The target is a CSD domain-containing protein from Nitrobacteraceae.

Target sequence: MYTGTLVKYLDKRGFGFIAIGAGTDDDRAFFVHISELQKAGVDIPRVGEEFLFDVAEREDGKTRAINLRAL

Starting antibody Fv, numbered sequentially along each chain: VH: QVQLQQSGAEVKKPGESLKISCKGSGYSFTYRSVGWVRQMPGKGLEWMGIINIGKSNTRYSPSFQGQVTISADKSISTAYMQWSSLKASDTAMYYCARQDFVIDEEYESATLLKGFIWGQGTMVTVSS VL: DIQMTQSPSTLSASVGDRVTITCRASQSISSYLAWYQQKPGKAPKLLIYQASKLLSGVPSRFSGSESGTEFTLTISSLQPDDFATYYCQQTYKLPYTFGQGTKLEIK

Modelled complex:
Amino acid sequence: MYTGTLVKYLDKRGFGFIAIGAGTDDDRAFFVHISELQKAGVDIPRVGEEFLFDVAEREDGKTRAINLRAL
Amino acid sequence: QVQLQQSGAEVKKPGESLKISCKGSGYSFTYRSVGWVRQMPGKGLEWMGIINIGKSNTRYSPSFQGQVTISADKSISTAYMQWSSLKASDTAMYYCARQDFVIDEEYESATLLKGFIWGQGTMVTVSS
Amino acid sequence: DIQMTQSPSTLSASVGDRVTITCRASQSISSYLAWYQQKPGKAPKLLIYQASKLLSGVPSRFSGSESGTEFTLTISSLQPDDFATYYCQQTYKLPYTFGQGTKLEIK
């Protein structure tokens, strides 16, 4: 369970990235699909929005933010 | 596209106060950090300090501690540098700079760019 | 503070030359080194981050490498647009210090 901030969103592609390193040197950011944002009640994603979320690993080894809750 | 826009050039006299600004736009990196760099005429680049805009947590280079104030207003994505009493030796170009994320769509990853993207600079001239 | 020692201070070269510029860090910086190009009256432009990673849009004639605490910027075949001042910066530990700069001049 992580807390992070949407730092990038590619509107035409339908995905973005949530970063966890606010105020630190931690540089990790996690891919988030628009469907996960929509499940959390965010129809129009905006950079700067904060979320509680989990990270899931896919079969190909890639990771994604899931189970988002808007803060 | 994504830019840091700095306030305009300033011509001041010793003893005057000054506040200059640096505003982010586009994918503003407002929850992260904005750094400040001085370049005296004909000289190299000097790191002055950095502020995390979201936390308002400021770290100064030792030689600049107590010489300037770095601050931010998160609501308008703006960082500031402020002098209470300018000296002729403050004559310089002042840059703000930020980090960004580099996206790799193939690997579904974003990496914090460990380098800086710069504003256009604010020339401050202090002369009697 | 981590000191960055950059050399040479001035480099004279001709279009088509291969040039190298070196920075040495006073301690390990875990590849967190950036290279910038600055032209008179302009802000520095990021060329390379993490010692060897080229920023998108930067010509491929620029490259970076490292060995221990020594970092090198190489321009494989100089073009007229490349005459500028170059700076390294360590981005490992605050304060994020710069090298003294290298002015690349036309011979």

All structures and changes in binding were computed, not measured.

The first variant was heavy Y31→R/D100→Y/I103→V/L112→I. In CDR-H1, Y31 had rested on the target's T5. In CDR-H3, D100 had formed a salt bridge with target K8, I103 had lain against K8 and F17, and L112 against D27. Carrying these mutations, the binder was predicted to be impaired in binding relative to the starting design. It could not be placed reliably on the target, so no single mutation could be blamed.

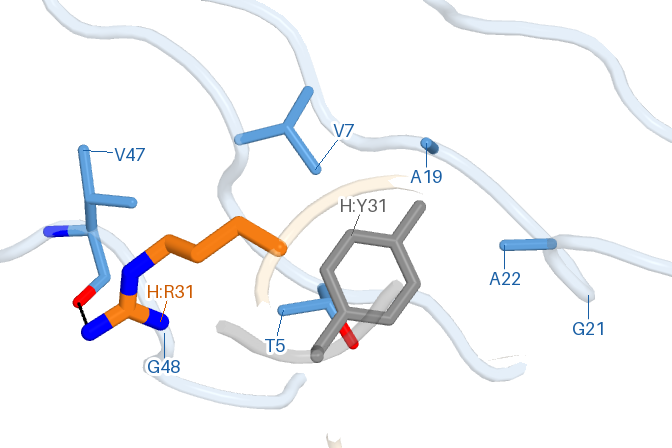
Heavy Y31→R near target T5, V7, V47 and G48, with the old side chain gray, the new one orange and the target's residues blue. In every panel, a dashed line is a polar contact in that particular model; only those that persist from model to model count as bonds in the text.

Heavy D100→S/S109→Y replaced the partner of target K8 and a serine that had grazed target F17. The pair was computed to be unfavorable for binding. Its pose was uncertain, though removing a charge and adding a bulky ring were both possible costs. The starting design remained the running best.

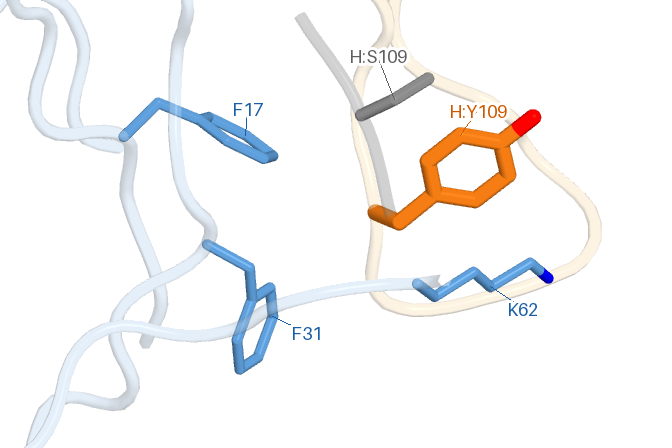
Heavy S109→Y with target F17, F31 and K62.

In heavy F101→W/Y107→E, the phenylalanine had sat on the target's V7, K8, A19 and A29, while the tyrosine had only brushed K62. This variant was a better predicted binder than the running best and took its place. W101 lay against V7, A19, A29 and now D27, E107 stayed at the edge of K62, and heavy N52 gained a hydrogen bond to the backbone of target G23. The larger ring may have covered this mostly nonpolar patch more fully, although neither mutation was tested alone.

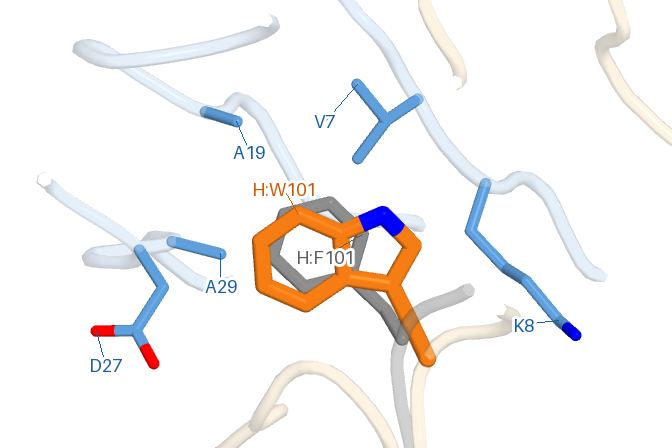
Heavy F101→W with target V7, K8, A19, D27 and A29.

Heavy S28→R/I103→D altered a CDR-H1 serine that had skimmed the target's V7, V47 and G48, along with the isoleucine on K8 and F17. Compared with the running best, it produced much looser predicted binding. No dependable pose emerged. A carboxylate is costly to bury against an aromatic ring, which made D103 a plausible but unproven culprit.

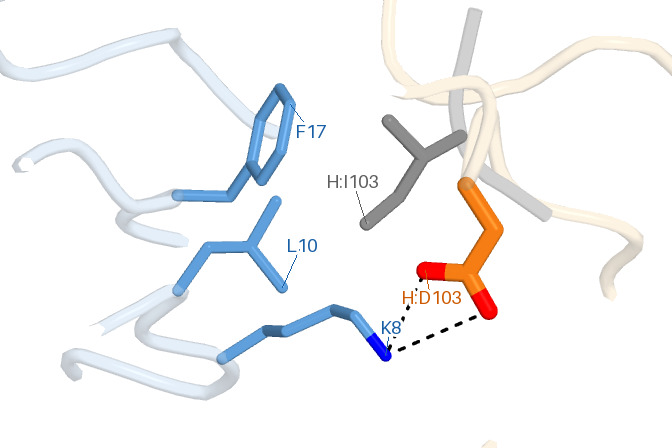
Heavy I103→D with target K8, L10 and F17.

Heavy N52→Y changed a CDR-H2 residue that had touched target G23 and hydrogen-bonded to its backbone. The model rated it an upgrade to binding, and it was carried forward. Y52 gave up the hydrogen bond but stayed against G23, while heavy R32 picked up a hydrogen bond to the backbone of target G21 and a salt bridge with D27. Glycine leaves the backbone exposed, so a flat ring may have suited this loop better than a small amide.

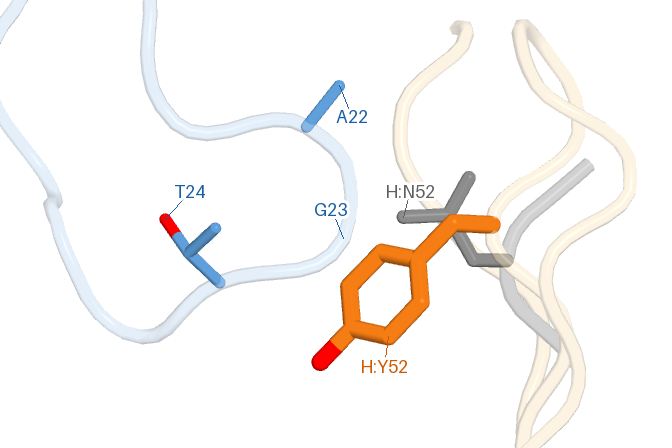
Heavy N52→Y with target A22, G23 and T24.

Heavy S109→W enlarged the serine at the fringe of target F17. When it was introduced into the running best, predicted binding declined sharply. The tryptophan still made only glancing contact with F17, and heavy R32 lost its links to target G21 and D27. As with the earlier tyrosine, the position seemed unable to make use of a large ring.

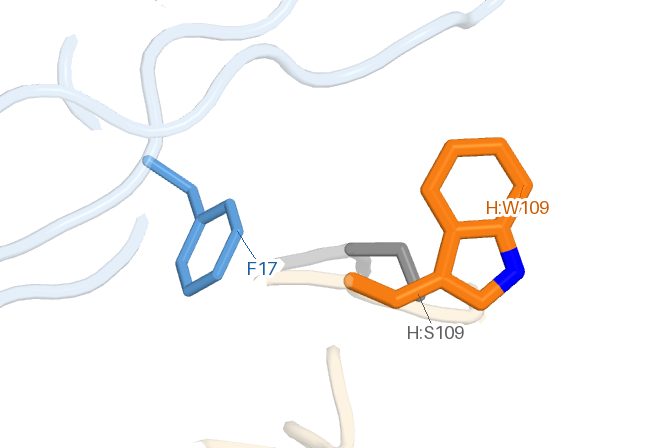
Heavy S109→W beside target F17.

Heavy W101→D replaced the ring that had spanned the target's V7, K8, A19, D27 and A29. With aspartate there, the binder was severely impaired in predicted binding. The model could not settle on a pose. The mutation probably cost a broad nonpolar contact while also bringing a negative charge near target D27.

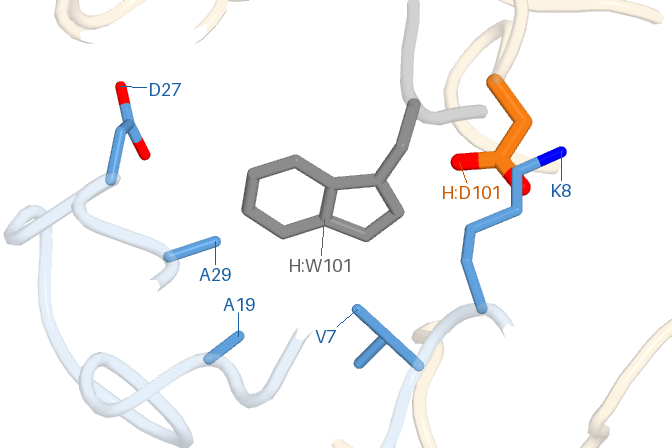
Heavy W101→D laid onto the earlier design's pose, with target V7, K8, A19, D27 and A29.

In heavy S28→N/L112→K, the serine had lightly touched the target's V7, K8, Y9 and V47, and the leucine had leaned on D27. The combination was predicted to be highly unfavorable for binding. Lysine might have been expected to pair with D27, but no trustworthy pose supported that, and the loss went unexplained.

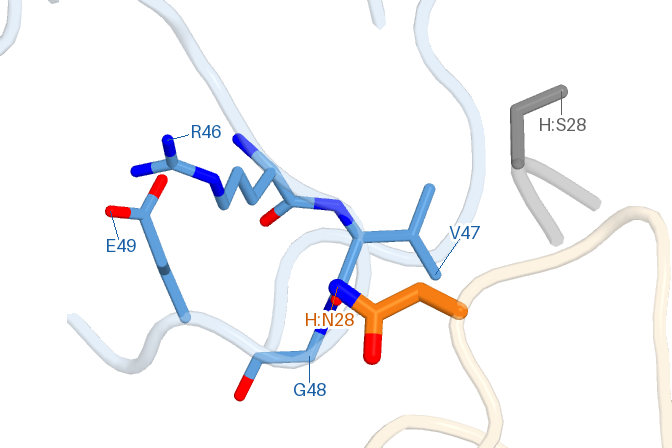
Heavy S28→N laid onto the earlier design's pose, with target R46, V47, G48 and E49.

Heavy I103→H/E106→V changed the isoleucine on target K8 and F17 and a glutamate with a backbone hydrogen bond to K62. This variant was a far worse predicted binder than the running best. Its placement was unreliable. Histidine may have been too polar for the site, or the branched valine may have reshaped the loop.

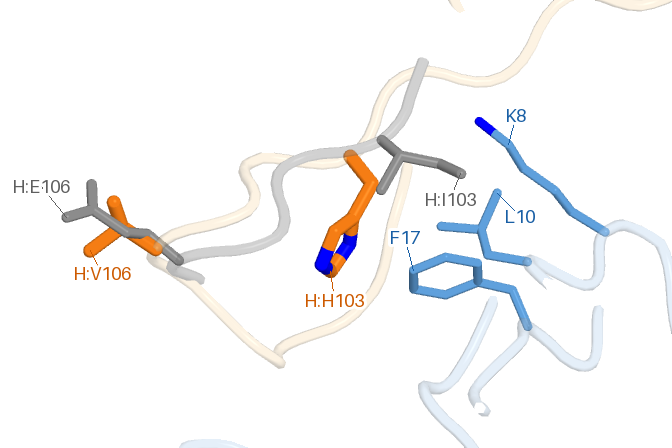
Heavy I103→H/E106→V with target K8, L10 and F17.

Heavy E106→K/A110→P reversed the charge of that same glutamate and replaced an alanine that had lain on target F17. It produced much looser computed binding than the running best. With no secure pose, the reasons were conjectural: lysine could have been repelled by target K62, and proline could have strained CDR-H3.

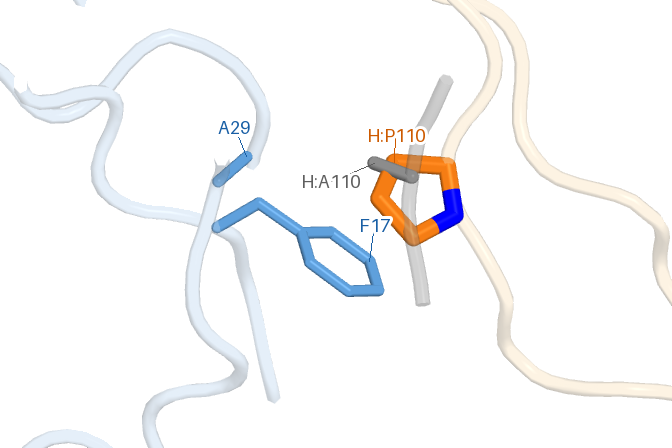
Heavy A110→P with target F17 and A29.

Heavy I103→P/K114→L removed the isoleucine on target K8 and F17 together with a lysine that had formed a salt bridge with D27. The prediction made this a major downgrade to binding. The binding geometry was unresolved. Proline restricts the backbone and leucine cannot pair with an acid, so either could have contributed.

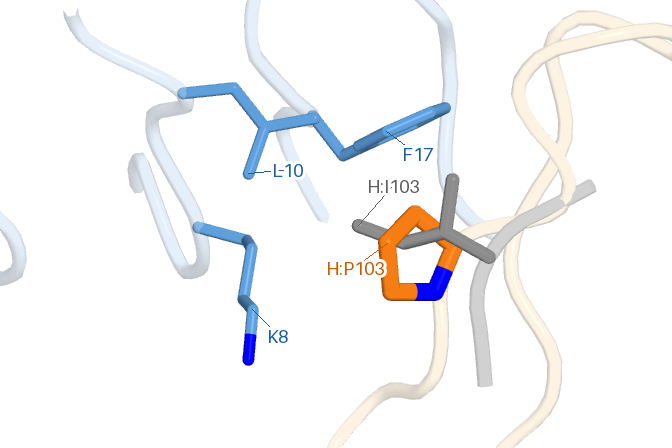
Heavy I103→P with target K8, L10 and F17.

Next came heavy R32→S/G54→S/I103→V/E108→L. R32 had bonded to the backbone of target G21 and T24 and paired with D27, while G54 had made no lasting contact. I103 had touched K8 and F17, and E108 had lain against F31 and K62, with salt bridges to R58 and R64. When these mutations entered the running best, predicted binding held about steady, and they were not kept.

The pose shifted. V103 added target L10 to its contacts, and L108 lay on F15 and F31 with a backbone hydrogen bond to R58. The serines only grazed the loop around G23, while heavy Y31 engaged target A22, G23 and E50. New contacts may have offset the lost salt bridges.

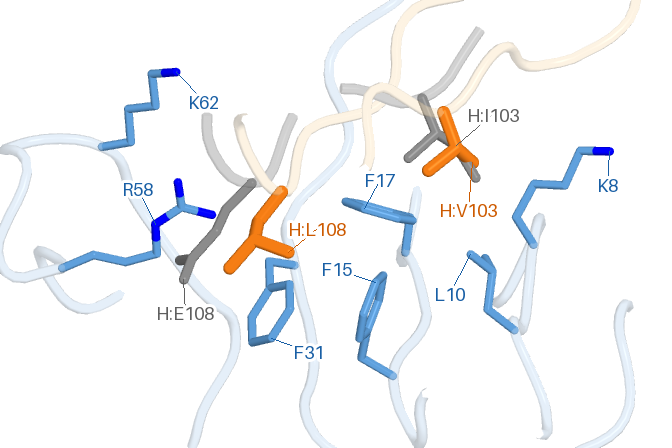
Heavy E108→L and I103→V with target K8, L10, F15, F17, F31, R58 and K62.

In heavy Y27→M/Y31→S/E107→W/A110→M, Y27 had brushed target V47, Y31 had covered V47 and G48, E107 had skimmed K62, and A110 had rested on F17. Carrying this set, the binder was impaired in modelled binding. W107 lay against K62 and M110 reached K8, F17 and A29, but M27 and S31 made no stable contact. Heavy R32 and D100 also lost their salt bridges to target D27 and K8. The extra bulk in CDR-H3 apparently did not repay these losses.

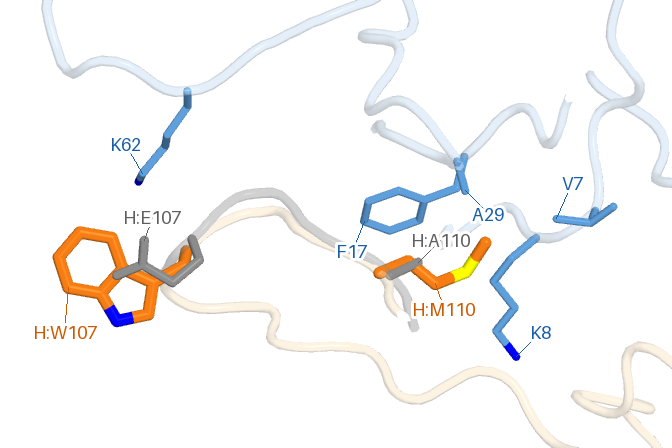
Heavy A110→M and E107→W with target V7, K8, F17, A29 and K62.

Heavy S28→G/E108→Y changed the serine bordering target V7, K8, Y9 and V47, and the glutamate paired with R58 and R64. It was predicted to be roughly neutral for binding and was set aside. G28 only grazed V47. Y108 lay on F15 and F31 and hydrogen-bonded to R13, with a backbone bond to R58. Heavy E107 gained a salt bridge with target K62, while heavy R32 lost its own with D27. Again, covering the target's rings seemed able to substitute for charge at heavy 108.

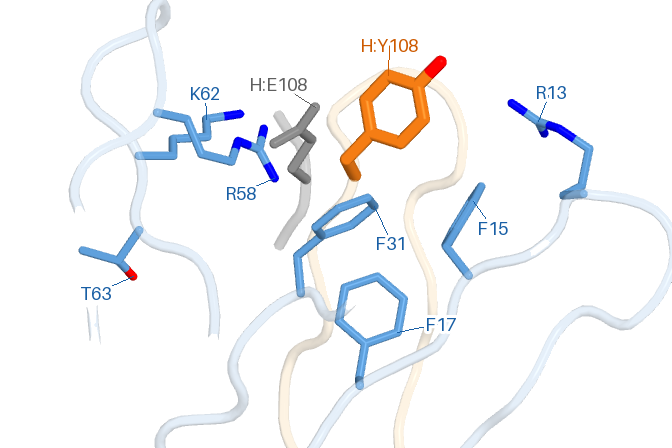
Heavy E108→Y with target R13, F15, F17, F31, R58, K62 and T63.

Heavy D100→N neutralized the aspartate that had paired with target K8. The variant was about as good a predicted binder as the running best, which stayed in place. N100 made no consistent contact, and heavy R32 lost its links to target G21 and D27. The K8 salt bridge thus appeared dispensable, and its loss alone was unlikely to explain the earlier tyrosine and serine variants.

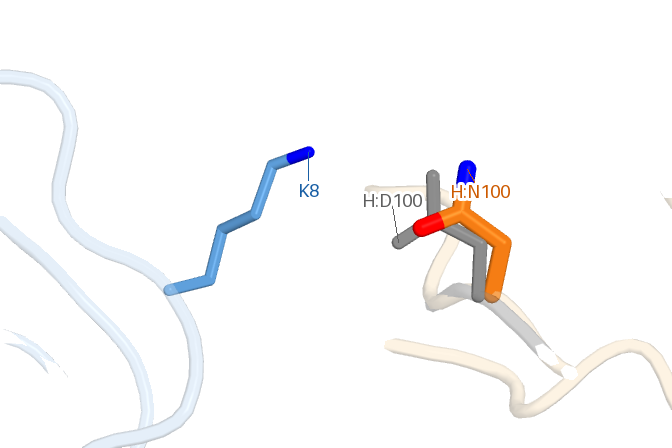
Heavy D100→N beside target K8.

Heavy S109→T/light Y32→R altered the serine grazing target F17 and a CDR-L1 tyrosine that had made no regular contact. Together they produced much tighter predicted binding and became the running best. T109 still only brushed F17, but light R32 formed a salt bridge with target D27, which heavy R32 and K114 relinquished. Light L94 met target D25, including through a backbone hydrogen bond, and heavy K55 paired with E50. Bringing the light chain onto this acidic loop was a likely cause, though the threonine's share was not isolated.

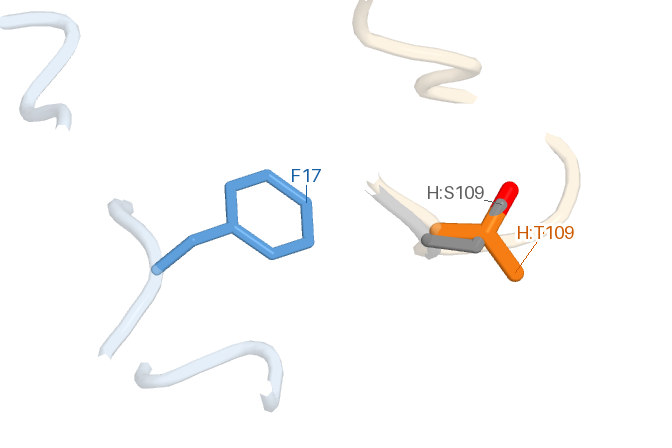
Heavy S109→T beside target F17.

In heavy Y31→R/W101→M, the tyrosine had covered target V47 and G48, and the tryptophan V7, A19, D27 and A29. The model treated this as a large downgrade to binding. R31 found no steady partner, M101 kept only V7 and A29, and the salt bridges from heavy K55 and D100 to target E50 and K8 vanished. A slender methionine probably could not replace the broad ring, although the arginine may also have hurt.

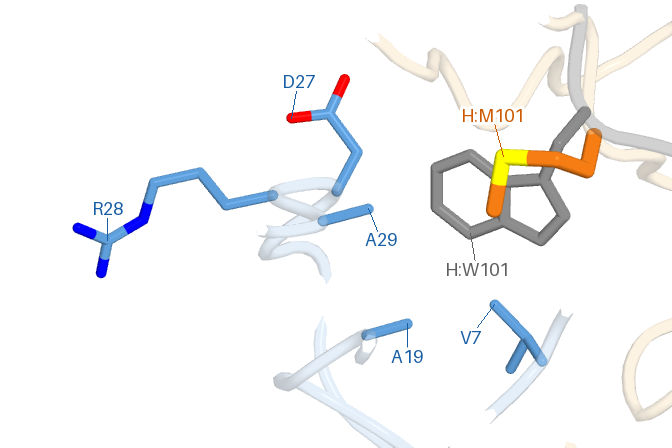
Heavy W101→M with target V7, A19, D27, R28 and A29.

Heavy Y31→S/I103→V/E108→L was combined with light L94→Y. Y31 had lain on target V47 and G48, I103 on K8 and F17, and E108 on F31 and K62 while pairing with R58 and R64. L94, in CDR-L3, had touched D25 and bonded to it through the backbone. When these mutations were introduced, predicted binding improved, and they were retained.

V103 again added target L10, and L108 covered F15 and F31 with a backbone bond to R58. S31 only skimmed V47 and G48, and light Y94 kept the bond to D25. Heavy R32 gained contact with target V7, while heavy D100 lost K8. Better nonpolar coverage may have helped, but V103 and L108 had also appeared in a neutral variant, so the credit belonged to the whole set.

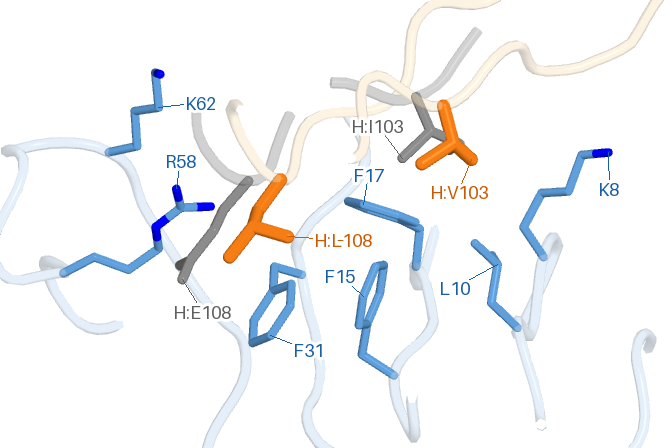
Heavy E108→L and I103→V with target K8, L10, F15, F17, F31, R58 and K62.

This was the best design overall, with a confidently modelled interface and far better predicted binding than the start. It carried heavy Y31→S/N52→Y/F101→W/I103→V/Y107→E/E108→L/S109→T and light Y32→R/L94→Y.

Final sequence: VH: QVQLQQSGAEVKKPGESLKISCKGSGYSFTSRSVGWVRQMPGKGLEWMGIIYIGKSNTRYSPSFQGQVTISADKSISTAYMQWSSLKASDTAMYYCARQDWVVDEEELTATLLKGFIWGQGTMVTVSS VL: DIQMTQSPSTLSASVGDRVTITCRASQSISSRLAWYQQKPGKAPKLLIYQASKLLSGVPSRFSGSESGTEFTLTISSLQPDDFATYYCQQTYKYPYTFGQGTKLEIK

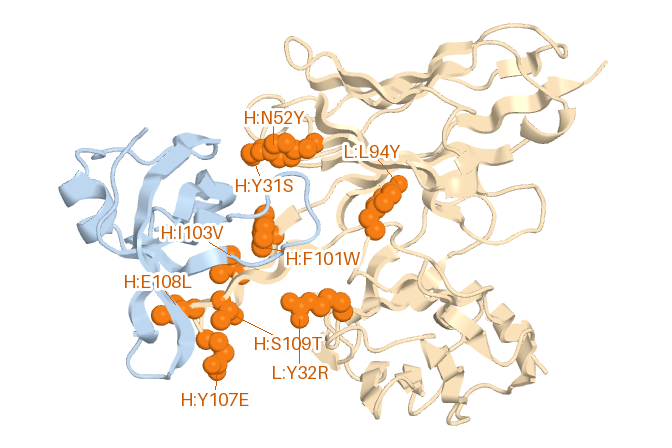
The whole final complex, with the target pale blue, the binder pale orange and the side chains that differ from the start as orange spheres.

Overall, the predictions favored a nonpolar CDR-H3 laid across the target's strands. That meant a broad aromatic at heavy 101 over target V7, A19 and A29, a branched aliphatic at heavy 103 against K8, L10 and F17, and alanine at heavy 110 on F17. Heavy 108 was more permissive, with leucine covering F15 and F31 in the best design.

Around this core, the favored design matched the target's charges. Heavy E105 and E107 paired with target R13 and K62, while light R32 and heavy R59 paired with D27 and D25. Heavy Y52 lay flat on target A22 and G23, heavy L112 rested on D27, and light Y94 and Y96 hydrogen-bonded to D25.

The clearest things to avoid, according to the predictions, were aspartate at heavy 101 and a large ring at heavy 109. Variants with polar residues or proline at heavy 103, proline at 110, lysine at 112 or replacements for E106 also fared poorly, though always alongside other mutations.